# Side-chain swaps in a minibinder against ferrous iron transport protein A

Ferrous iron transport protein A is a small bacterial protein involved in iron uptake.

Target sequence: MTLEALAVGTQWRVLGFQKGSADYRKRLLALGVTPGVEFSVSRVAPLGDPIELRLRGAAISVRKGEAQILILEKC

Starting minibinder, 88 residues: QKGDYYNLNVNFYDKNKNLLDSKTERIPKSGGLPKPGKYGSPPVPEGPKDSIKKIIKKIEKVDPKAIKEIKKELKKADIVSIVFVKEQ

Co-folded model of the target and the binder:
């Protein structure tokens, strides 16, 4: 899943995490980015990083490198 | 243990609400901070950076090191939002 697909206005469901970075997985889980959650992309900073997600009624931002490990399904 | 910490996600915006940056910090749990549920606290509404002054003071008492990085980004921002997320 490429990060360029995470355009403002798109909506996604988290299916899981790719192998290879337990640290990134821990940070995403701590922010509520968990399997089954749906989020929309609300803002992206000018250089493409960070990316603001709206999920569970809150706006949180993640780094592009962190988002790369997500396995996503477009809603 | 994991129940002894919160994760703080702070978003920084310019006056036009363009996202400039964000910071995530792991901070010790304190009774003076917003209490997160399973998936985070109710968000502090987006507002002028002075609107979070009391929260900043409370975090500074608990973890001055964590707040140092947030204060650096506050210099550049006009608008902020904060979420406290329970450590999973």
């Amino acid at each position: 899943m490429t990060l360029e697909a995470l355009a403002v206005g798109t909506q996604w469901r988290v299916l899981g995490f790719q192998k290879g970075s337990a640290d990134y997985r821990k940070r995403l889980l701590a922010l509520g980015v968990t399997p089954g959650v749906e989020f929309s992309v609300s803002r992206v900073a000018p250089l493409g990083d960070p990316i603001e997600l709206r999920l569970r009624g809150a706006a949180i931002s993640v780094r592009k490198g962190e988002a790369q490990i997500l396995i996503l399904e477009k809603c | 243990q994991k129940g002894d910490y919160y994760n703080l996600n702070v978003n920084f915006y310019d006056k036009n609400k363009n996202l400039l940056d964000s910071k995530t910090e792991r901070i010790p749990k304190s009774g003076g901070l917003p209490k997160p549920g399973k998936y985070g606290s109710p968000p502090v509404p987006e507002g002028p950076k002075d609107s979070i002054k009391k929260i900043i003071k409370k975090i500074e008492k608990v973890d001055p090191k964590a707040i140092k990085e947030i204060k650096k980004e506050l210099k550049k921002a006009d608008i902020v939002s904060i979420v406290f997320v329970k450590e999973q």

The target site centres on a strand running from Ala58 to Val62. Around it lie the charged Arg43, Glu52 and Arg63, the nonpolar loop residues Ala45 and Pro50, and a helical patch at Ala30 and Leu31.

The starting binder meets the central target strand through Asn9 and Asn11 on its own first strand. Its loop residue Leu19 sits against target Pro50, its second strand passes target Arg63, and its third reaches the helical patch. All structures and binding effects described here are computed, and however reasonable they seem, none has been measured.

## Leu20Pro and Val83Arg

Together, binder swaps Leu20Pro and Val83Arg are predicted to be very harmful. In the starting design, second-strand Leu20 grazes target Ala45 and Pro50, while third-strand Val83 rests on target Ala58. The candidate has no reliable bound arrangement. Proline may disrupt the strand, or arginine may crowd a nonpolar contact, but their effects cannot be separated. The starting design remains the current lead.

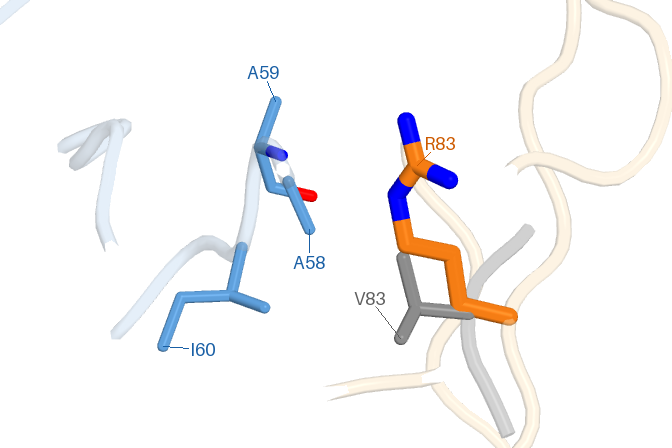
Val83Arg overlaid on the earlier pose, with the old side chain gray, the new one orange, and target Ala58, Ala59 and Ile60 blue. Here and below, any dashes link polar atoms that lie close in one sampled model; the description keeps to bonds found in a majority of the models.

## Ser22Val

Predicted binding is stronger with Ser22Val, on the binder's second strand. Serine offers only a backbone hydrogen bond to target Arg63. Valine keeps it and adds packing against target Pro50, Ser61 and Arg63, which probably outweighs the loss of contact between binder Tyr39 and target Arg56. This candidate becomes the current lead.

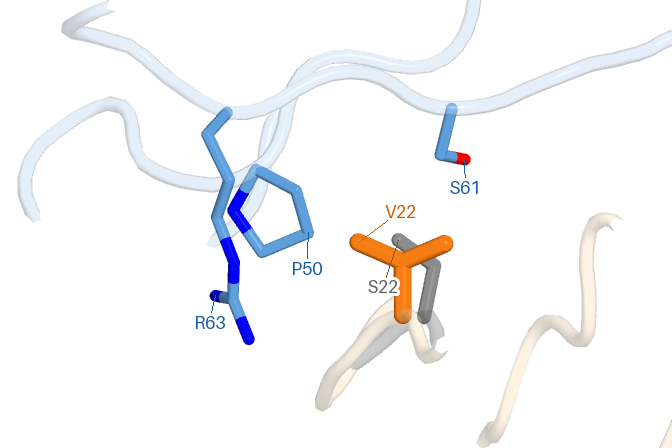
Ser22Val beside target Pro50, Ser61 and Arg63.

## Leu19Phe

The loop swap Leu19Phe makes predicted binding much weaker and is dropped. Binder Leu19 nestles among target Arg43, Ala45, Pro50 and Glu52, whereas the phenylalanine candidate cannot be placed with confidence. A rigid aromatic ring may be too bulky for this space.

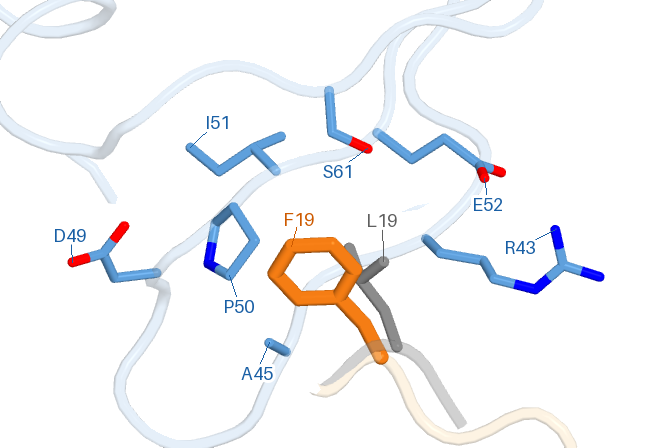
Leu19Phe overlaid on the earlier pose, among target Arg43, Ala45, Pro50 and Glu52.

## Leu19Tyr

Leu19Tyr is also predicted to be very harmful, leaving the current lead unchanged. A hydroxyl could in principle bond with leucine's charged neighbours, target Arg43 and Glu52, yet no dependable complex emerges. The result again suggests that a ring fits poorly here.

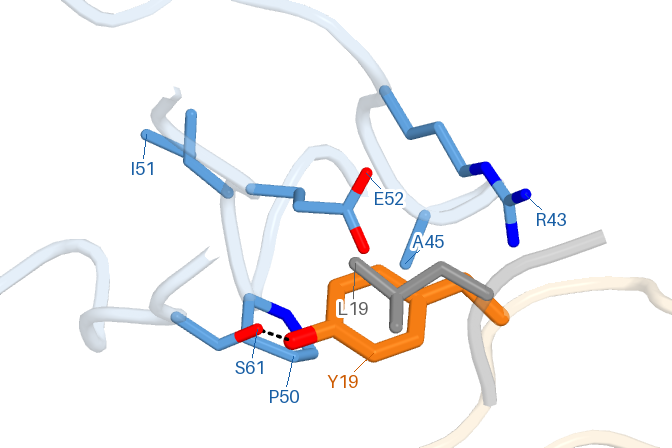
Leu19Tyr with target Arg43, Ala45, Pro50 and Glu52.

## Leu19Ile and Asp21Ala

Combining Leu19Ile with Asp21Ala gives much weaker predicted binding, and neither is kept. Isoleucine branches closer to the backbone than leucine, which may spoil the fit near target Pro50. Alanine removes the charge with which second-strand Asp21 forms a salt bridge to target Arg63. The candidate's placement is uncertain, and either change could be responsible.

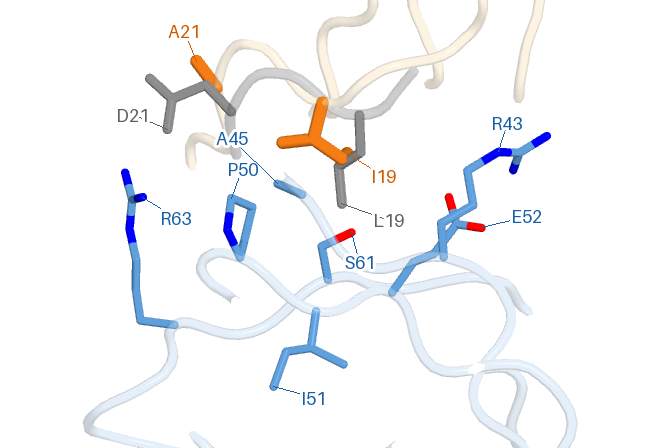
Leu19Ile and Asp21Ala overlaid on the earlier pose, near target Arg43, Pro50, Glu52 and Arg63.

## Asn7Gln and Lys17Ile

The pairing of Asn7Gln and Lys17Ile is predicted to be very harmful and is set aside. First-strand Asn7 only brushes target Ala30. Loop residue Lys17 lies against target Arg43 and hydrogen bonds to it through the backbone, despite their like charges. Removing that repulsion might seem attractive, but this candidate finds no convincing position on the target, and the contacts do not reveal which swap is at fault.

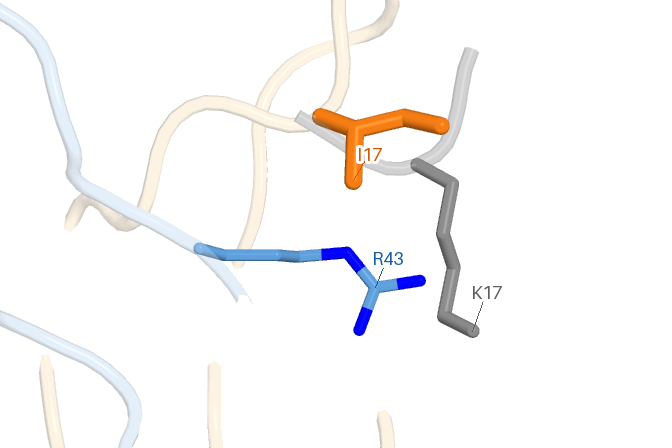
Lys17Ile overlaid on the earlier pose, beside target Arg43.

## Glu46Leu

Glu46Leu, in a binder loop, is predicted to be harmless but brings no gain. Although Glu46 pairs with target Arg43 in the starting design, it has no persistent contact in the current lead, and neither does its replacement. Binder Leu19 picks up target Ile51 without evident benefit, and glutamate stays.

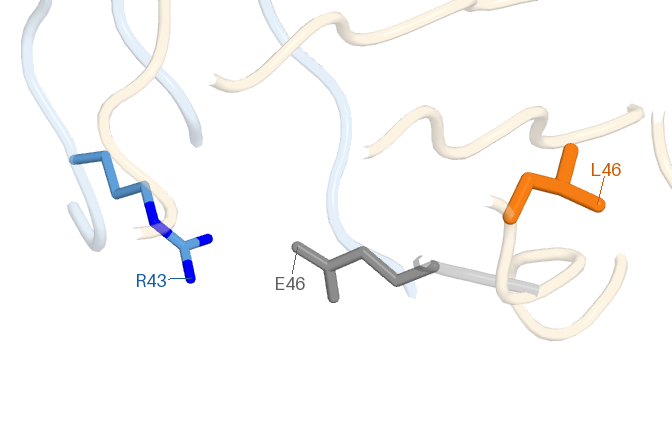
Glu46Leu shown with target Arg43.

## Asp21Leu and Val22Asn

Predicted binding is far weaker when Asp21Leu accompanies Val22Asn, so the current lead stands. Leucine cannot form the salt bridge to target Arg63, and asparagine puts a polar amide where valine meets target Pro50, Ser61 and Arg63. Either loss could explain why no trustworthy complex is obtained.

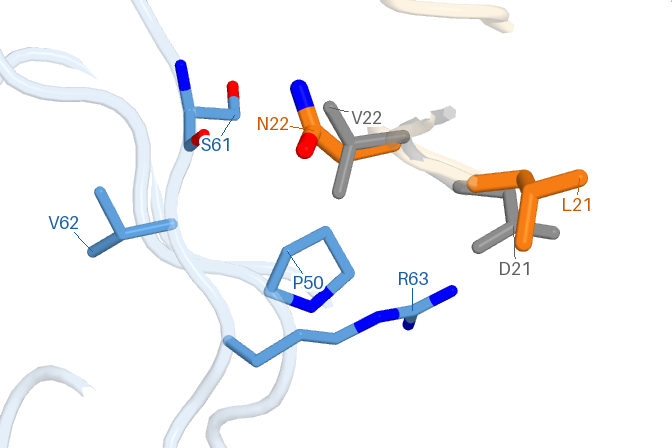
Asp21Leu and Val22Asn overlaid on the earlier pose, near target Pro50, Ser61, Val62 and Arg63.

## Val22Phe and Ser41Gln

Val22Phe together with Ser41Gln is predicted to be helpful, and both enter the current lead. Phenylalanine preserves valine's contacts and extends to target Val62. In the binder loop, Ser41's backbone hydrogen bond with target Gly57 gives way to glancing contact between Gln41 and target Gly57 and Ala58. Binder Tyr39 and Glu46 also regain their respective target partners, Arg56 and Arg43. The ring's broader packing is a plausible cause, though neither swap is tested alone.

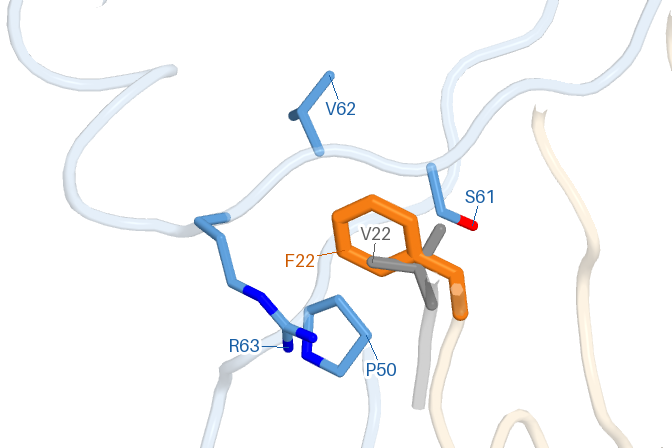
Val22Phe against target Pro50, Ser61, Val62 and Arg63.

## Asn11Asp and Asp21His

With Asn11Asp and Asp21His, predicted binding is much weaker, and the pair is discarded. Binder Asn11 hydrogen bonds to target Ser61 and the backbone of Ala59, and aspartate lacks its amide donor. Histidine, meanwhile, removes the negative charge facing target Arg63. Both could matter, but the modelled complex is too uncertain to tell.

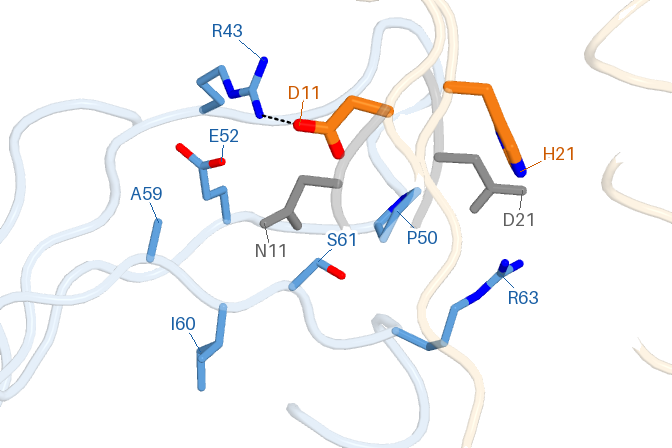
Asn11Asp and Asp21His with target residues including Ala59, Ser61 and Arg63.

## Thr24Val

On the binder's second strand, Thr24Val is predicted to be harmful. Threonine has no stable target contact in the current lead, and the similarly shaped valine merely skims target Leu31. These contacts do not explain the decline. Threonine is retained.

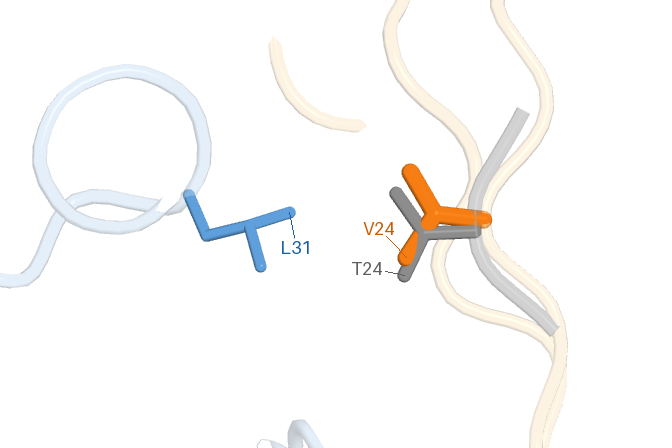
Thr24Val near target Leu31.

## Glu46Tyr

Predicted binding is essentially unchanged by Glu46Tyr, which is not adopted. Here the binder's glutamate does form a salt bridge with target Arg43, while tyrosine makes no lasting contact. That bridge therefore appears dispensable.

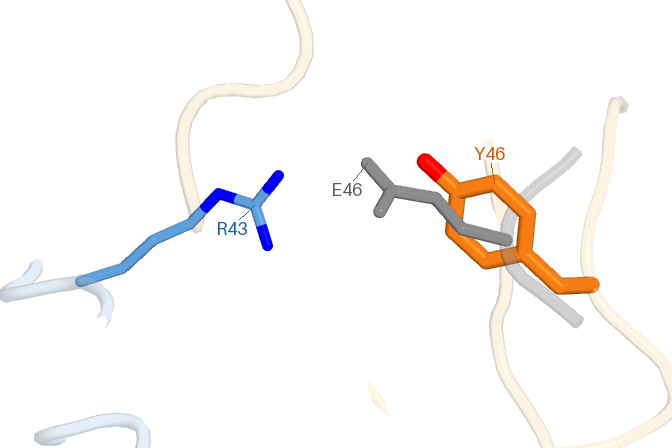
Glu46Tyr shown with target Arg43.

## Phe22Tyr

Adding a hydroxyl through Phe22Tyr leaves predicted binding weaker. The ring still covers target Pro50, Ser61, Val62 and Arg63, and binder Asn9 gains contact with target Leu31. Tyrosine also hydrogen bonds to target Glu66, but the backbone bond to Arg63 disappears. This may be a poor exchange, and the current lead keeps phenylalanine.

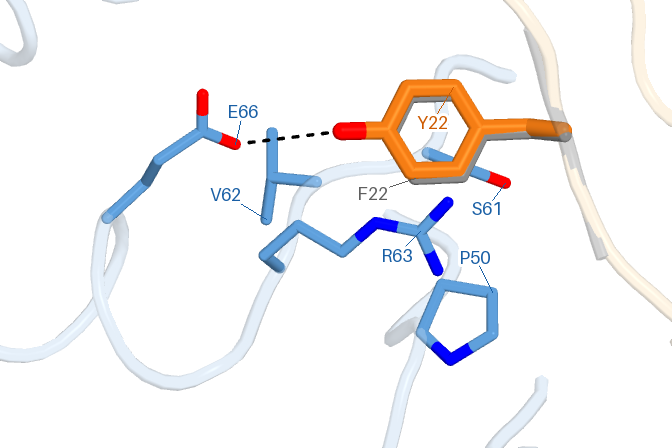
Phe22Tyr with target Pro50, Ser61, Val62, Arg63 and Glu66.

## Pro43Gln

The binder loop swap Pro43Gln makes predicted binding much stronger and joins the current lead. Proline has no consistent target contact, and glutamine only lightly meets target Gly57 and Ala58. Elsewhere, binder Leu19 regains target Ala45, while binder Tyr39 leaves target Arg56. Such small changes hardly explain so large a gain. One possibility is that removing proline's backbone constraint lets the loop settle more favorably.

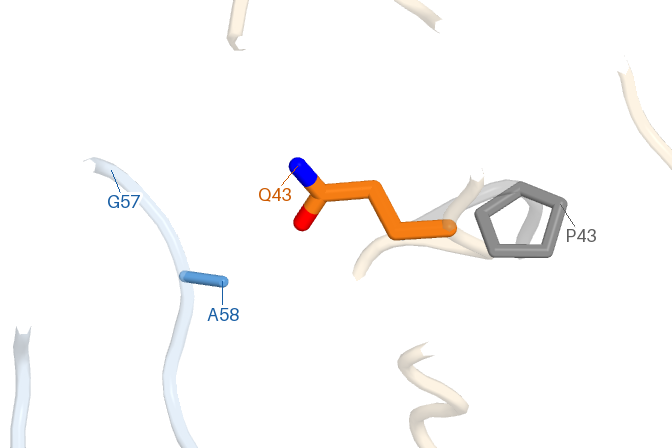
Pro43Gln near target Gly57 and Ala58.

## Leu19Met and Glu46Trp

Leu19Met combined with Glu46Trp is predicted to be very harmful, and neither is carried forward. Methionine keeps target Arg43, Pro50 and Glu52 but loses Ala45, and tryptophan trades the Arg43 salt bridge for a faint touch. Added contacts from binder Asn9 to target Leu31 and binder Tyr39 to target Arg56 do not compensate. The earlier tolerance at position 46 points toward methionine as the cause, although tryptophan's bulk cannot be excluded.

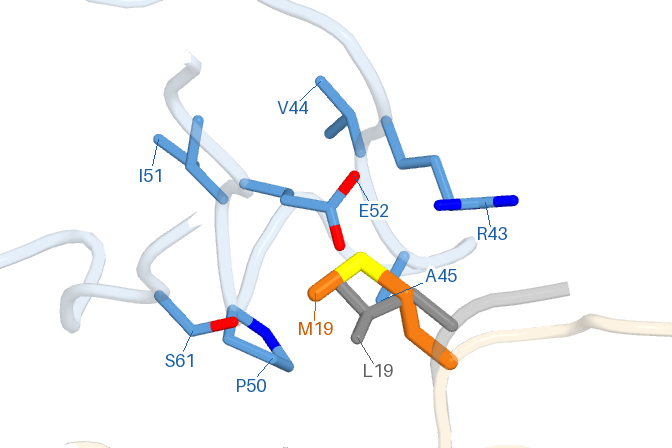
Leu19Met among target Arg43, Ala45, Pro50 and Glu52.

## Phe22Ile

Predicted binding is far weaker after Phe22Ile, so phenylalanine stays. Isoleucine holds target Pro50, Ser61 and Arg63 but does not reach Val62, and the binder shifts. Its Asn9, Asn11 and Val83 lose their respective contacts with target Ile60, Ala59 and Ala58, while its Tyr39 and Gln88 meet target Arg56 and Lys26. The ring thus seems to help align the wider interface.

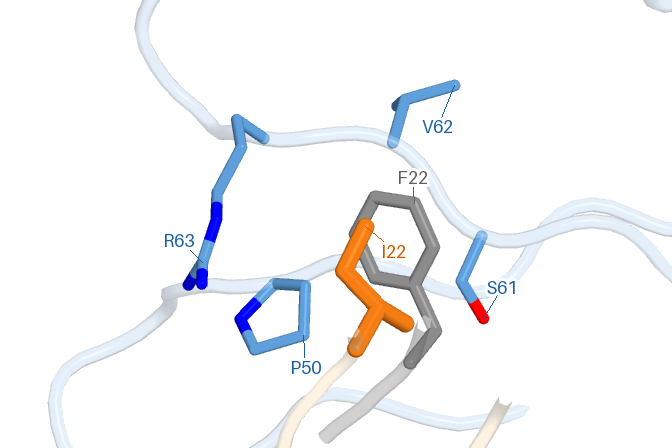
Phe22Ile beside target Pro50, Ser61, Val62 and Arg63.

## The design carrying Ser22Phe, Ser41Gln and Pro43Gln

The best candidate overall carries Ser22Phe, Ser41Gln and Pro43Gln. Its predicted binding is much stronger than that of the starting design, and its interface is modelled with confidence.

Final sequence: QKGDYYNLNVNFYDKNKNLLDFKTERIPKSGGLPKPGKYGQPQVPEGPKDSIKKIIKKIEKVDPKAIKEIKKELKKADIVSIVFVKEQ

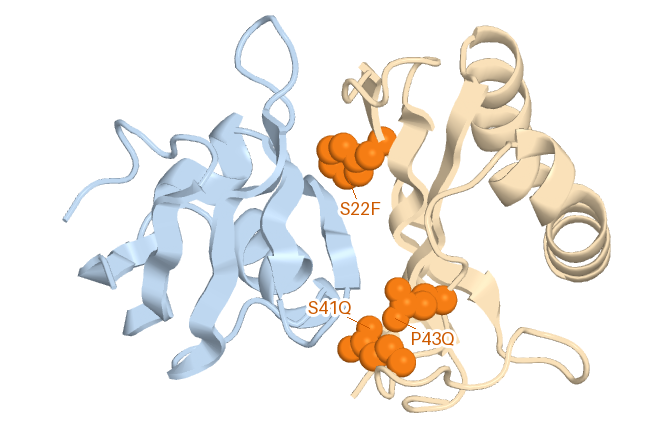
The whole final complex, with the target pale blue, the binder pale orange and the side chains that differ from the start as orange spheres.

The predictions favor a binder with closely fitted nonpolar side chains on either hand of target Pro50. At binder position 22, phenylalanine does best, reaching target Val62 while keeping the backbone bond to Arg63. At position 19, leucine is preferred among target Arg43, Ala45, Pro50 and Glu52. Binder Asn7, Thr24 and Val85 cover the helical patch, and Val83 rests on target Ala58 and Ile60.

Polar contacts complete the modelled interface. Binder Asn9 and Asn11 hydrogen bond to the central target strand, Tyr13 to target Glu52 and the Lys17 backbone to target Arg43, while Asp21 pairs with target Arg63. An amide at position 11 and an acid at 21 seem worth keeping, although the evidence comes from paired swaps. In the binder's loop, glutamine is favored over proline at 43, and position 46 tolerates leucine or tyrosine.

The predictions argue against aromatic rings at binder position 19, tyrosine or isoleucine in place of Phe22, and valine at 24. Less certainly, because each comes with another swap, they also discourage isoleucine or methionine at 19, proline at 20 and arginine at 83.